# Nanobody substitutions against the head closure knob

The surface of the head closure knob considered here is a patch of β-strands bordered by a short helix and loops, where hydrophobic side chains lie among polar and positively charged ones. The binder is a 126-residue nanobody with three variable loops, CDR1 to CDR3.

Target sequence: MRYDTLISFVKFRRGDYNAETGNYEKASPEKTVTHASVMNAGQETMRLLYGEIRQGALIVQIQGHFEQPFDRIEIAGKPYAVDQRRRLRTKETFIVSEVQ

Starting nanobody: QVQLVESGGGSVQAGGSLRLSCAASGNTGFVEAYGWFRQAPGKEREGVAALDEDTGSTYYADSVKGRFTVSLDNAKNTVYLQMNSLKPEDTALYYCAAVIILLSDDYLDEKQYGYWGQGTQVTVSA

Predicted starting complex, target first:
């Protein structure tokens, strides 16, 4: 099945200033839920792209394109950094690795 | 995570035609290109034809241009190789292959392809 995984594009936000503490409050990230297809990056693919094996690397594909700014992709509650972004004609592919 | 199963091979006399099919399953939405490769006995495997899934562009080895046509039926996730005007030199085991991340514009370089079928035999008699 294609695009059968829910993912979130996560945009970090700074919270409101709290004058009583002199600090910024913690703000919830802005998340945009999108349907995607997700697969593990194979060892040969990782060697061709990175020159090395990366633990937890995934290939994420969405139909169309994500046009908003974002900082991370979240999949099944885990944060991923985008190592490579490939804009194709009718879809977009992200090669991602788990953030430690 | 992409499975490929070729069919349609067989024996035909020179000048004849065959159509090979490659049924793709699994994570087929990730495939950026499909390729057909062939290996004759005692020879290295060579690229025959390829199709870029995103653009629809097709690529052919010089030895098959004008005789072979690659196409894709997205609804069936099936890649076809129409082989016309077959010659004894076309006798080979034909493989379907797929690549998830295409890194160069050499679509007939087998090193780019990470997923392969088991092959289907084509025999062209004089």

Numbering runs sequentially along each chain and follows no antibody scheme. All structures and effects on binding are computed, not measured. Each mutant is built on and compared with the template, the best design so far. The first template is the starting nanobody, which has no reliably predicted placement on the target.

## G29L/V31I/D54V

This mutant's predicted affinity falls below the template's. The substitutions add hydrophobic bulk to CDR1 and remove a charge from CDR2. Neither design settles into a credible pose, so contacts cannot explain the drop.

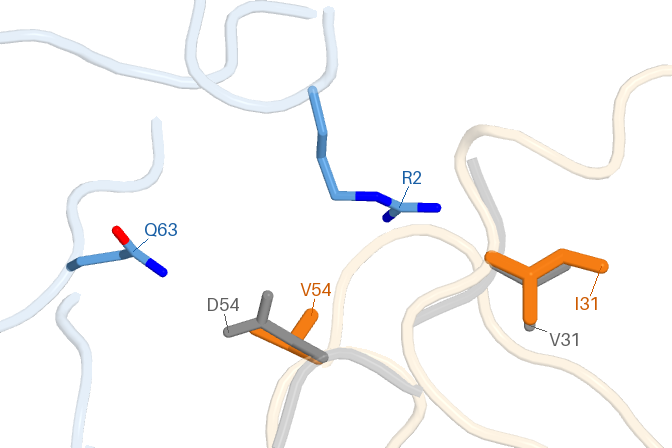
D54V and V31I near target Arg2 and Gln63, with the old binder overlaid on the new pose; old side chains are gray, new ones orange and target residues blue. Each close-up shows one of several predicted models, with close polar atoms joined by dashes; only those that persist from model to model count as bonds in the text.

## D54Y/I101M/L103Y

The affinity prediction for D54Y/I101M/L103Y points down. Tyrosines enter CDR2 and CDR3, and a flexible methionine replaces a branched isoleucine. Placement stays uncertain, and no single substitution can be blamed.

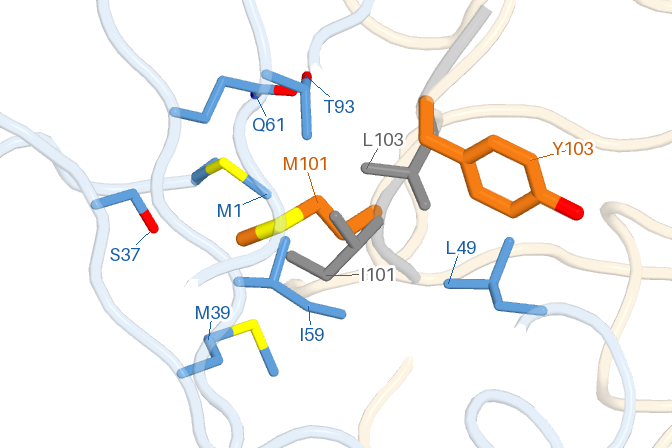
I101M and L103Y near target Met39, Leu49, Ile59 and Gln61, with the old binder overlaid.

## D54I/T55W/L103F

The model suggests that D54I/T55W/L103F lowers affinity. Two polar CDR2 residues become hydrophobic and CDR3 gains a ring, but the extra nonpolar surface yields no dependable interface.

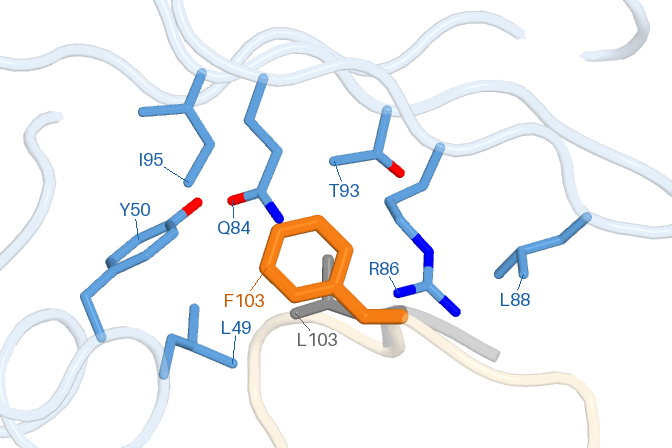
L103F near target Leu49, Tyr50, Gln84 and Ile95, with the old binder overlaid.

## I101T

With I101T in place, the binder is expected to underperform the template. Threonine makes this CDR3 position smaller and more polar, though without a trustworthy pose the cause is unclear.

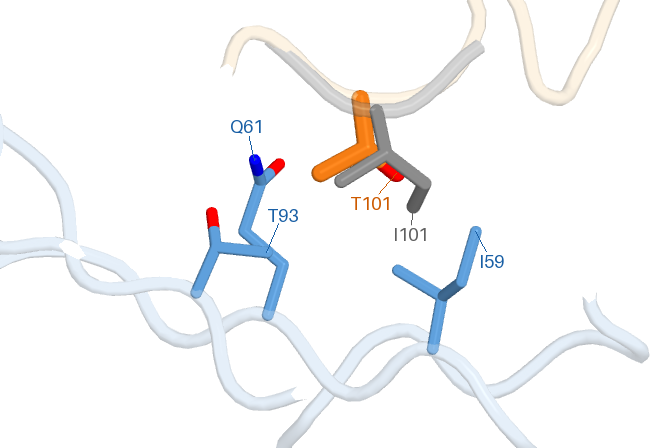
I101T near target Ile59, Gln61 and Thr93, with the old binder overlaid.

## D54F

The D54F mutant's computed affinity sinks below the template's. Exchanging this CDR2 carboxylate for an aromatic ring is unfavorable even alone, and there are still no reliable contacts to interpret.

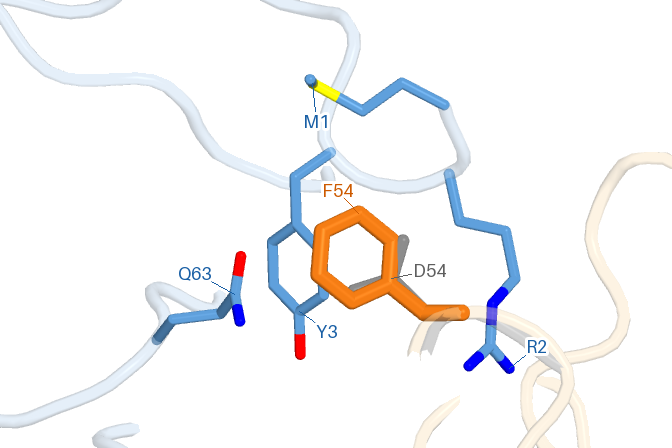
D54F near target Met1, Arg2, Tyr3 and Gln63, with the old binder overlaid.

## F30Q/D54W/I101D

For F30Q/D54W/I101D, predicted affinity is down. Hydrophobic residues in CDR1 and CDR3 turn polar while CDR2 gains a tryptophan. The pose remains unresolved, and the starting nanobody is still the template.

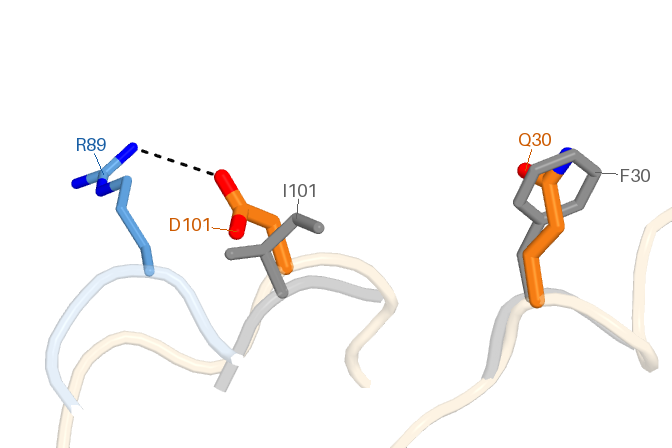
F30Q and I101D with target Arg89, and the old binder overlaid.

## G29N

The model suggests that G29N leaves affinity far higher than before, and a well-defined pose appears. In CDR1, Asn29 rests against target Arg2 and hydrogen-bonds to target Ser37 and Gln61, with backbone hydrogen bonds to Gln61 and Lys91.

Glycine has no side chain to offer, whereas asparagine's amide both donates and accepts hydrogen bonds. That plausibly anchors the loop on this polar patch. G29N becomes the template.

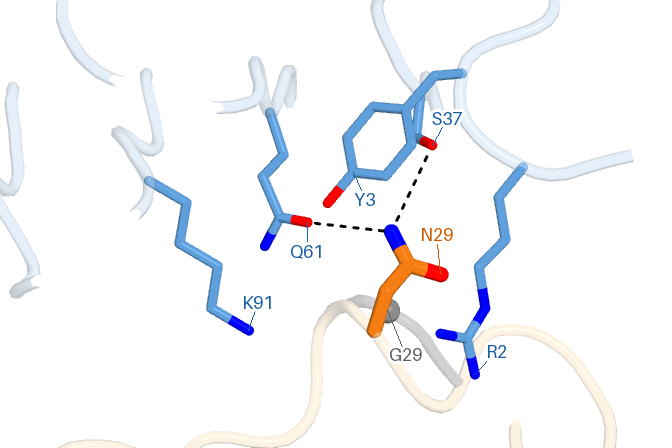
G29N with target Arg2, Tyr3, Ser37, Gln61 and Lys91.

## V31I

With V31I in place, the binder is predicted to roughly match the template. Val31 in CDR1 has no consistent target contact, and isoleucine only grazes target Lys91. The extra carbon seems to find little to do, and valine stays.

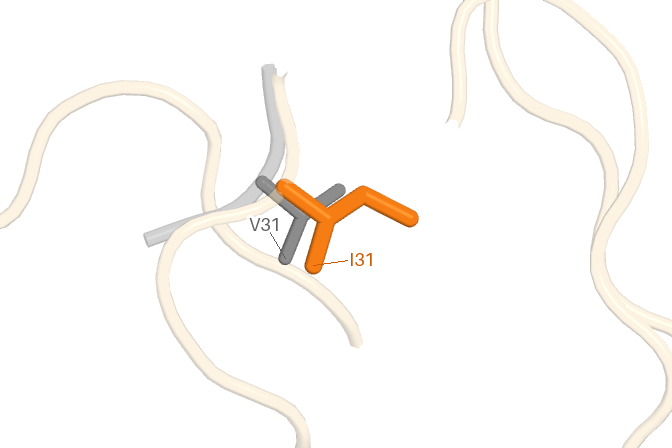
V31I, with no target residue close enough to draw.

## N29D/Y115V

This mutant's modelled affinity drops far below the template's, and the pose becomes unreliable. Aspartate has asparagine's shape but is charged and lacks its side-chain donor, which may disrupt the bonds to target Ser37 and Gln61. However, CDR3's Tyr115, which brushed target Met39, changes too, so the effects cannot be separated.

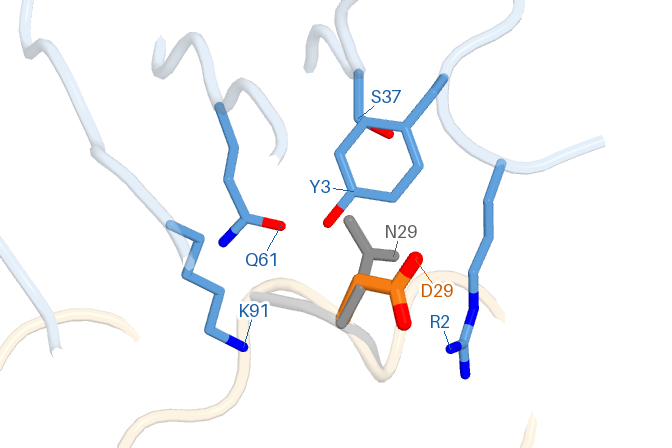
N29D overlaid on the earlier pose, with target Arg2, Ser37, Gln61 and Lys91.

## N29Y/L102E

The affinity prediction for N29Y/L102E is sharply down, and no convincing pose survives. Tyrosine may be too large for the site that Asn29 occupies. Glutamate also adds charge in CDR3, where Leu102 made a backbone hydrogen bond with target Arg86. Either could be responsible.

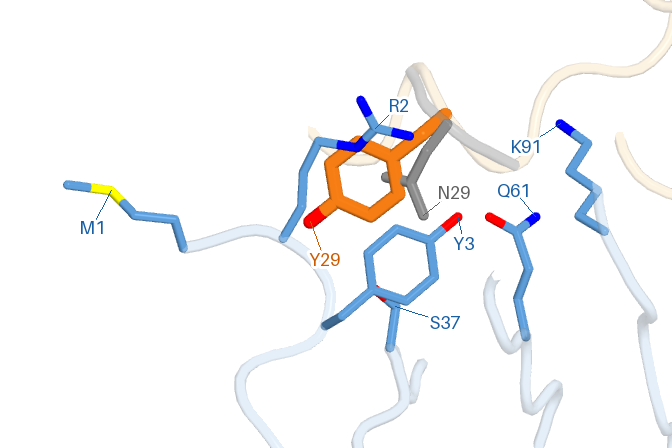
N29Y with target Arg2, Tyr3, Ser37, Gln61 and Lys91.

## N29G/V31I

The model suggests that N29G/V31I leaves affinity far lower. Gly29 keeps the backbone bonds to target Gln61 and Lys91 but loses the packing on Arg2 and the side-chain bonds to Ser37 and Gln61. Binder Thr28 also loses its hydrogen bond to Arg2.

Ile31 makes no lasting contact and is about neutral alone, so the missing asparagine side chain is the likely cause.

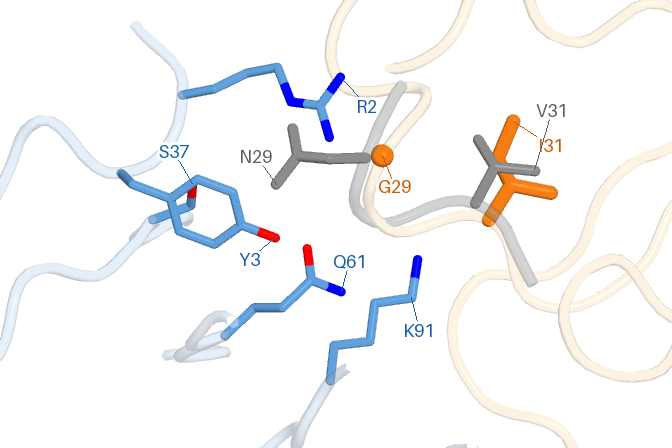
N29G and V31I with target Arg2, Ser37, Gln61 and Lys91.

## V31I/I100T

With V31I/I100T in place, the binder is expected to fall far short of the template. Ile31 again grazes target Lys91. In CDR3, Ile100 lightly touched target Ile59, and threonine lightly touches Ile59 and Thr45. Binder Thr28 loses its bond to target Arg2.

V31I's neutrality points toward I100T in this background, or toward the combination, but these small contact changes hardly explain so large a loss.

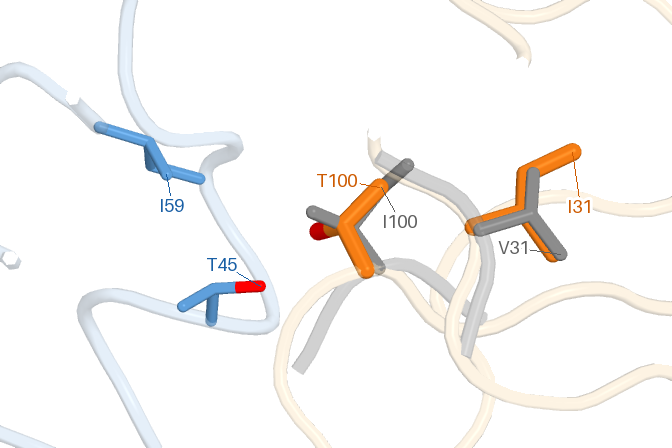
I100T and V31I with target Thr45 and Ile59.

## T28S/L103H

This mutant's predicted affinity rises above the template's. In CDR1, Ser28 gives up threonine's hydrogen bond to target Arg2. In CDR3, His103 lies against target Leu48 as leucine did, while binder Ile101 loses its packing on target Ile59.

The contacts do not account for the gain, and neither substitution can be credited alone. Both join G29N in the template.

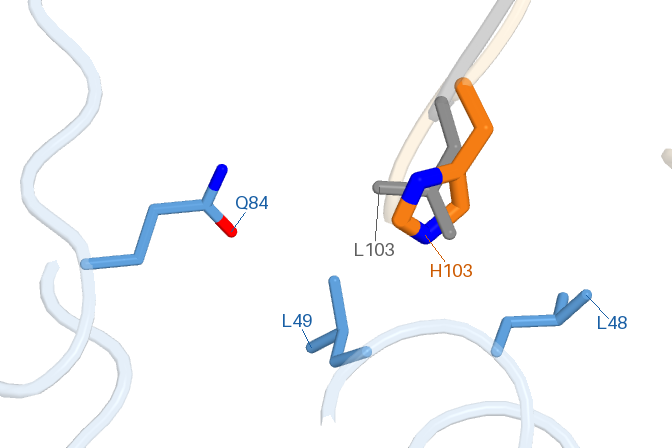
L103H with target Leu48, Leu49 and Gln84.

## I101L

For I101L, the affinity prediction is about flat. Ile101 packs against target Arg86 and Ile95, and leucine keeps both while adding Thr45 and Ile59. These isomers may bury similar surface, so more neighbors need not mean a better fit. The template keeps isoleucine.

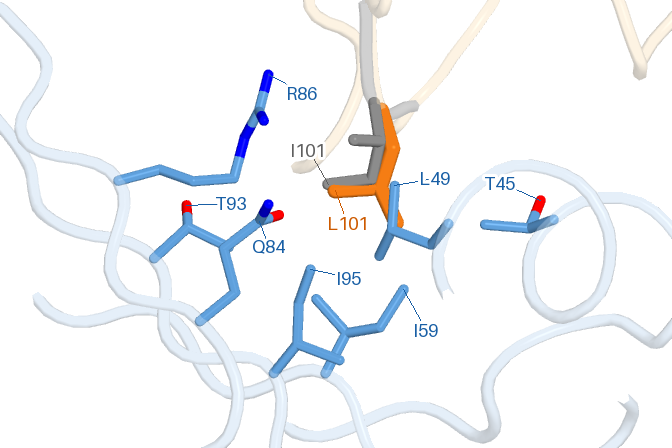
I101L with target Thr45, Ile59, Arg86 and Ile95.

## F30M

The model suggests that F30M lowers affinity. Phe30 in CDR1 spreads over target Ser37, Val38, Met39, Ile59 and Gln61. Methionine loses Val38, and neighboring binder Asn29 loses both its bonds to Gln61.

New packing by binder Ile100 on Met39 and Ile59, and by Ile101 on Ile59, does not compensate. The rigid ring may both cover the strands and hold Asn29 in position.

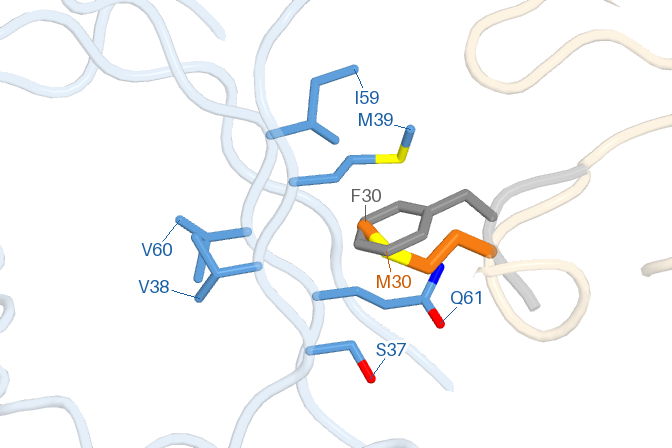
F30M with target Ser37, Val38, Met39, Ile59 and Gln61.

## E32M

With E32M in place, the binder is predicted to underperform the template by a wide margin. Glu32 in CDR1 forms a salt bridge with target Arg86, whereas uncharged methionine only skims Arg86 and Leu88. Binder Ile100 gains packing on target Met39, but the lost charge pair probably matters much more.

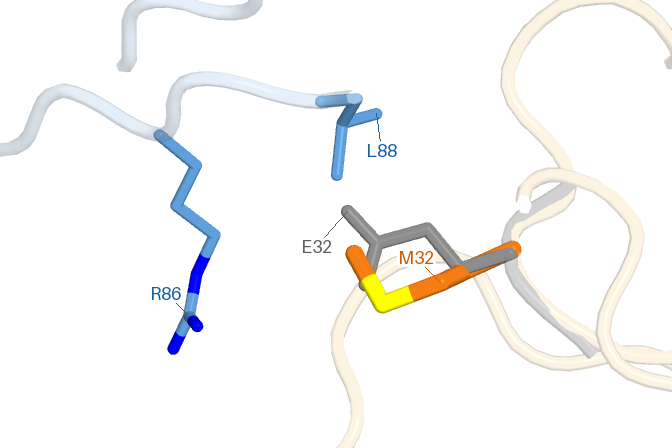
E32M with target Arg86 and Leu88.

## I100T/I101F/H103L

This mutant's computed affinity climbs above the template's. In CDR3, Phe101 keeps isoleucine's contacts with target Arg86 and Ile95 and adds Ile59, Gln84, Arg85, Thr93 and Phe94. The restored Leu103 reaches target Thr45, Leu49 and Gln84 as well as histidine's partner, Leu48. Thr100 rests on target Met39, where isoleucine only brushed Ile59.

Elsewhere, binder Glu32 gains packing on Arg86, and binder Asp54 loses a backbone bond with target Arg89. Fuller coverage of the strands and helix is a plausible reason for the gain, though no substitution is isolated. I100T earlier accompanied a large loss, so its effect may depend on its neighbors. All three are carried forward.

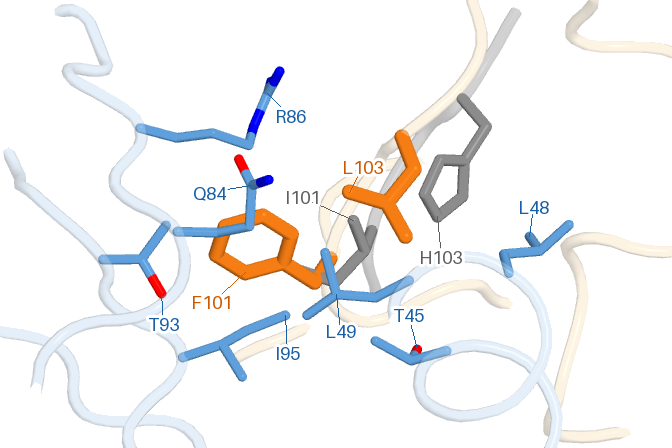
I101F and H103L with target Thr45, Leu48, Leu49, Gln84, Arg86, Thr93 and Ile95.

## F30I

The affinity prediction for F30I is steeply down, with no dependable pose. Isoleucine is hydrophobic, but its short, branched side chain probably cannot reproduce Phe30's coverage of target Ser37, Val38, Met39, Ile59 and Gln61. As with methionine, shape seems to count. Phenylalanine stays.

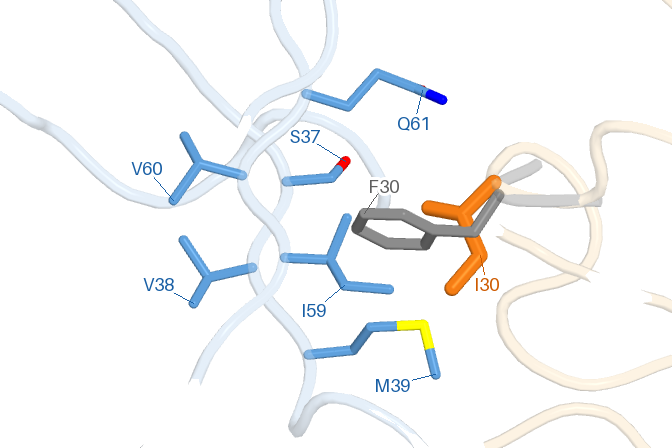
F30I overlaid on the earlier pose, with target Ser37, Val38, Met39, Ile59 and Gln61.

## The resulting design

The best design overall carries T28S/G29N/I100T/I101F, with position 103 back at its original leucine. Its interface is confidently modelled, and its predicted affinity is far above the starting nanobody's.

Final nanobody: QVQLVESGGGSVQAGGSLRLSCAASGNSNFVEAYGWFRQAPGKEREGVAALDEDTGSTYYADSVKGRFTVSLDNAKNTVYLQMNSLKPEDTALYYCAAVTFLLSDDYLDEKQYGYWGQGTQVTVSA

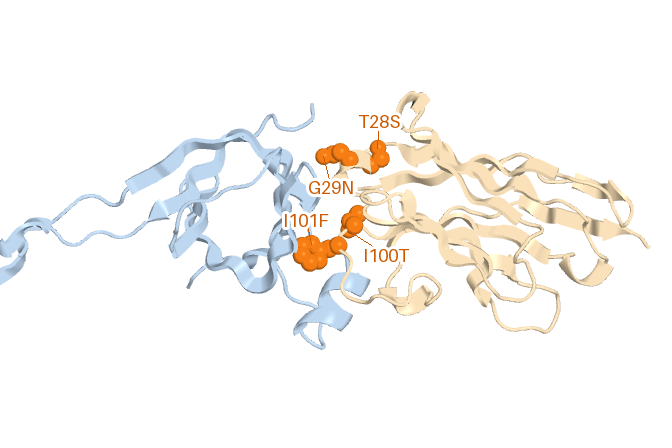
The final complex, with the target pale blue, the binder pale orange and side chains that differ from the start as orange spheres.

## What this target wants

The predictions most clearly favor three CDR1 features: a small neutral amide at 29 to bond with target Arg2, Ser37 and Gln61, a phenylalanine ring at 30 across the strands, and an acid at 32 opposite target Arg86. Position 31 appears to contribute little.

In CDR3, they favor Phe101 on the strands and Leu103 against the helix, alongside Thr100, although these are supported only as a set. In the final model, CDR2 meets the target's Leu88–Lys91 stretch: Glu53 forms a salt bridge with Lys91, while Asp54 and Thr55 contact Arg89.

The predictions argue against giving up Asn29, replacing Phe30 with a non-aromatic hydrophobe, or neutralizing Glu32. Hydrophobic residues at 54 never help, though they are tried only on a template with no reliable pose. Added hydrophobicity or extra contacts alone do not ensure better predicted binding; each side chain has to suit the shape and polarity of the patch it faces.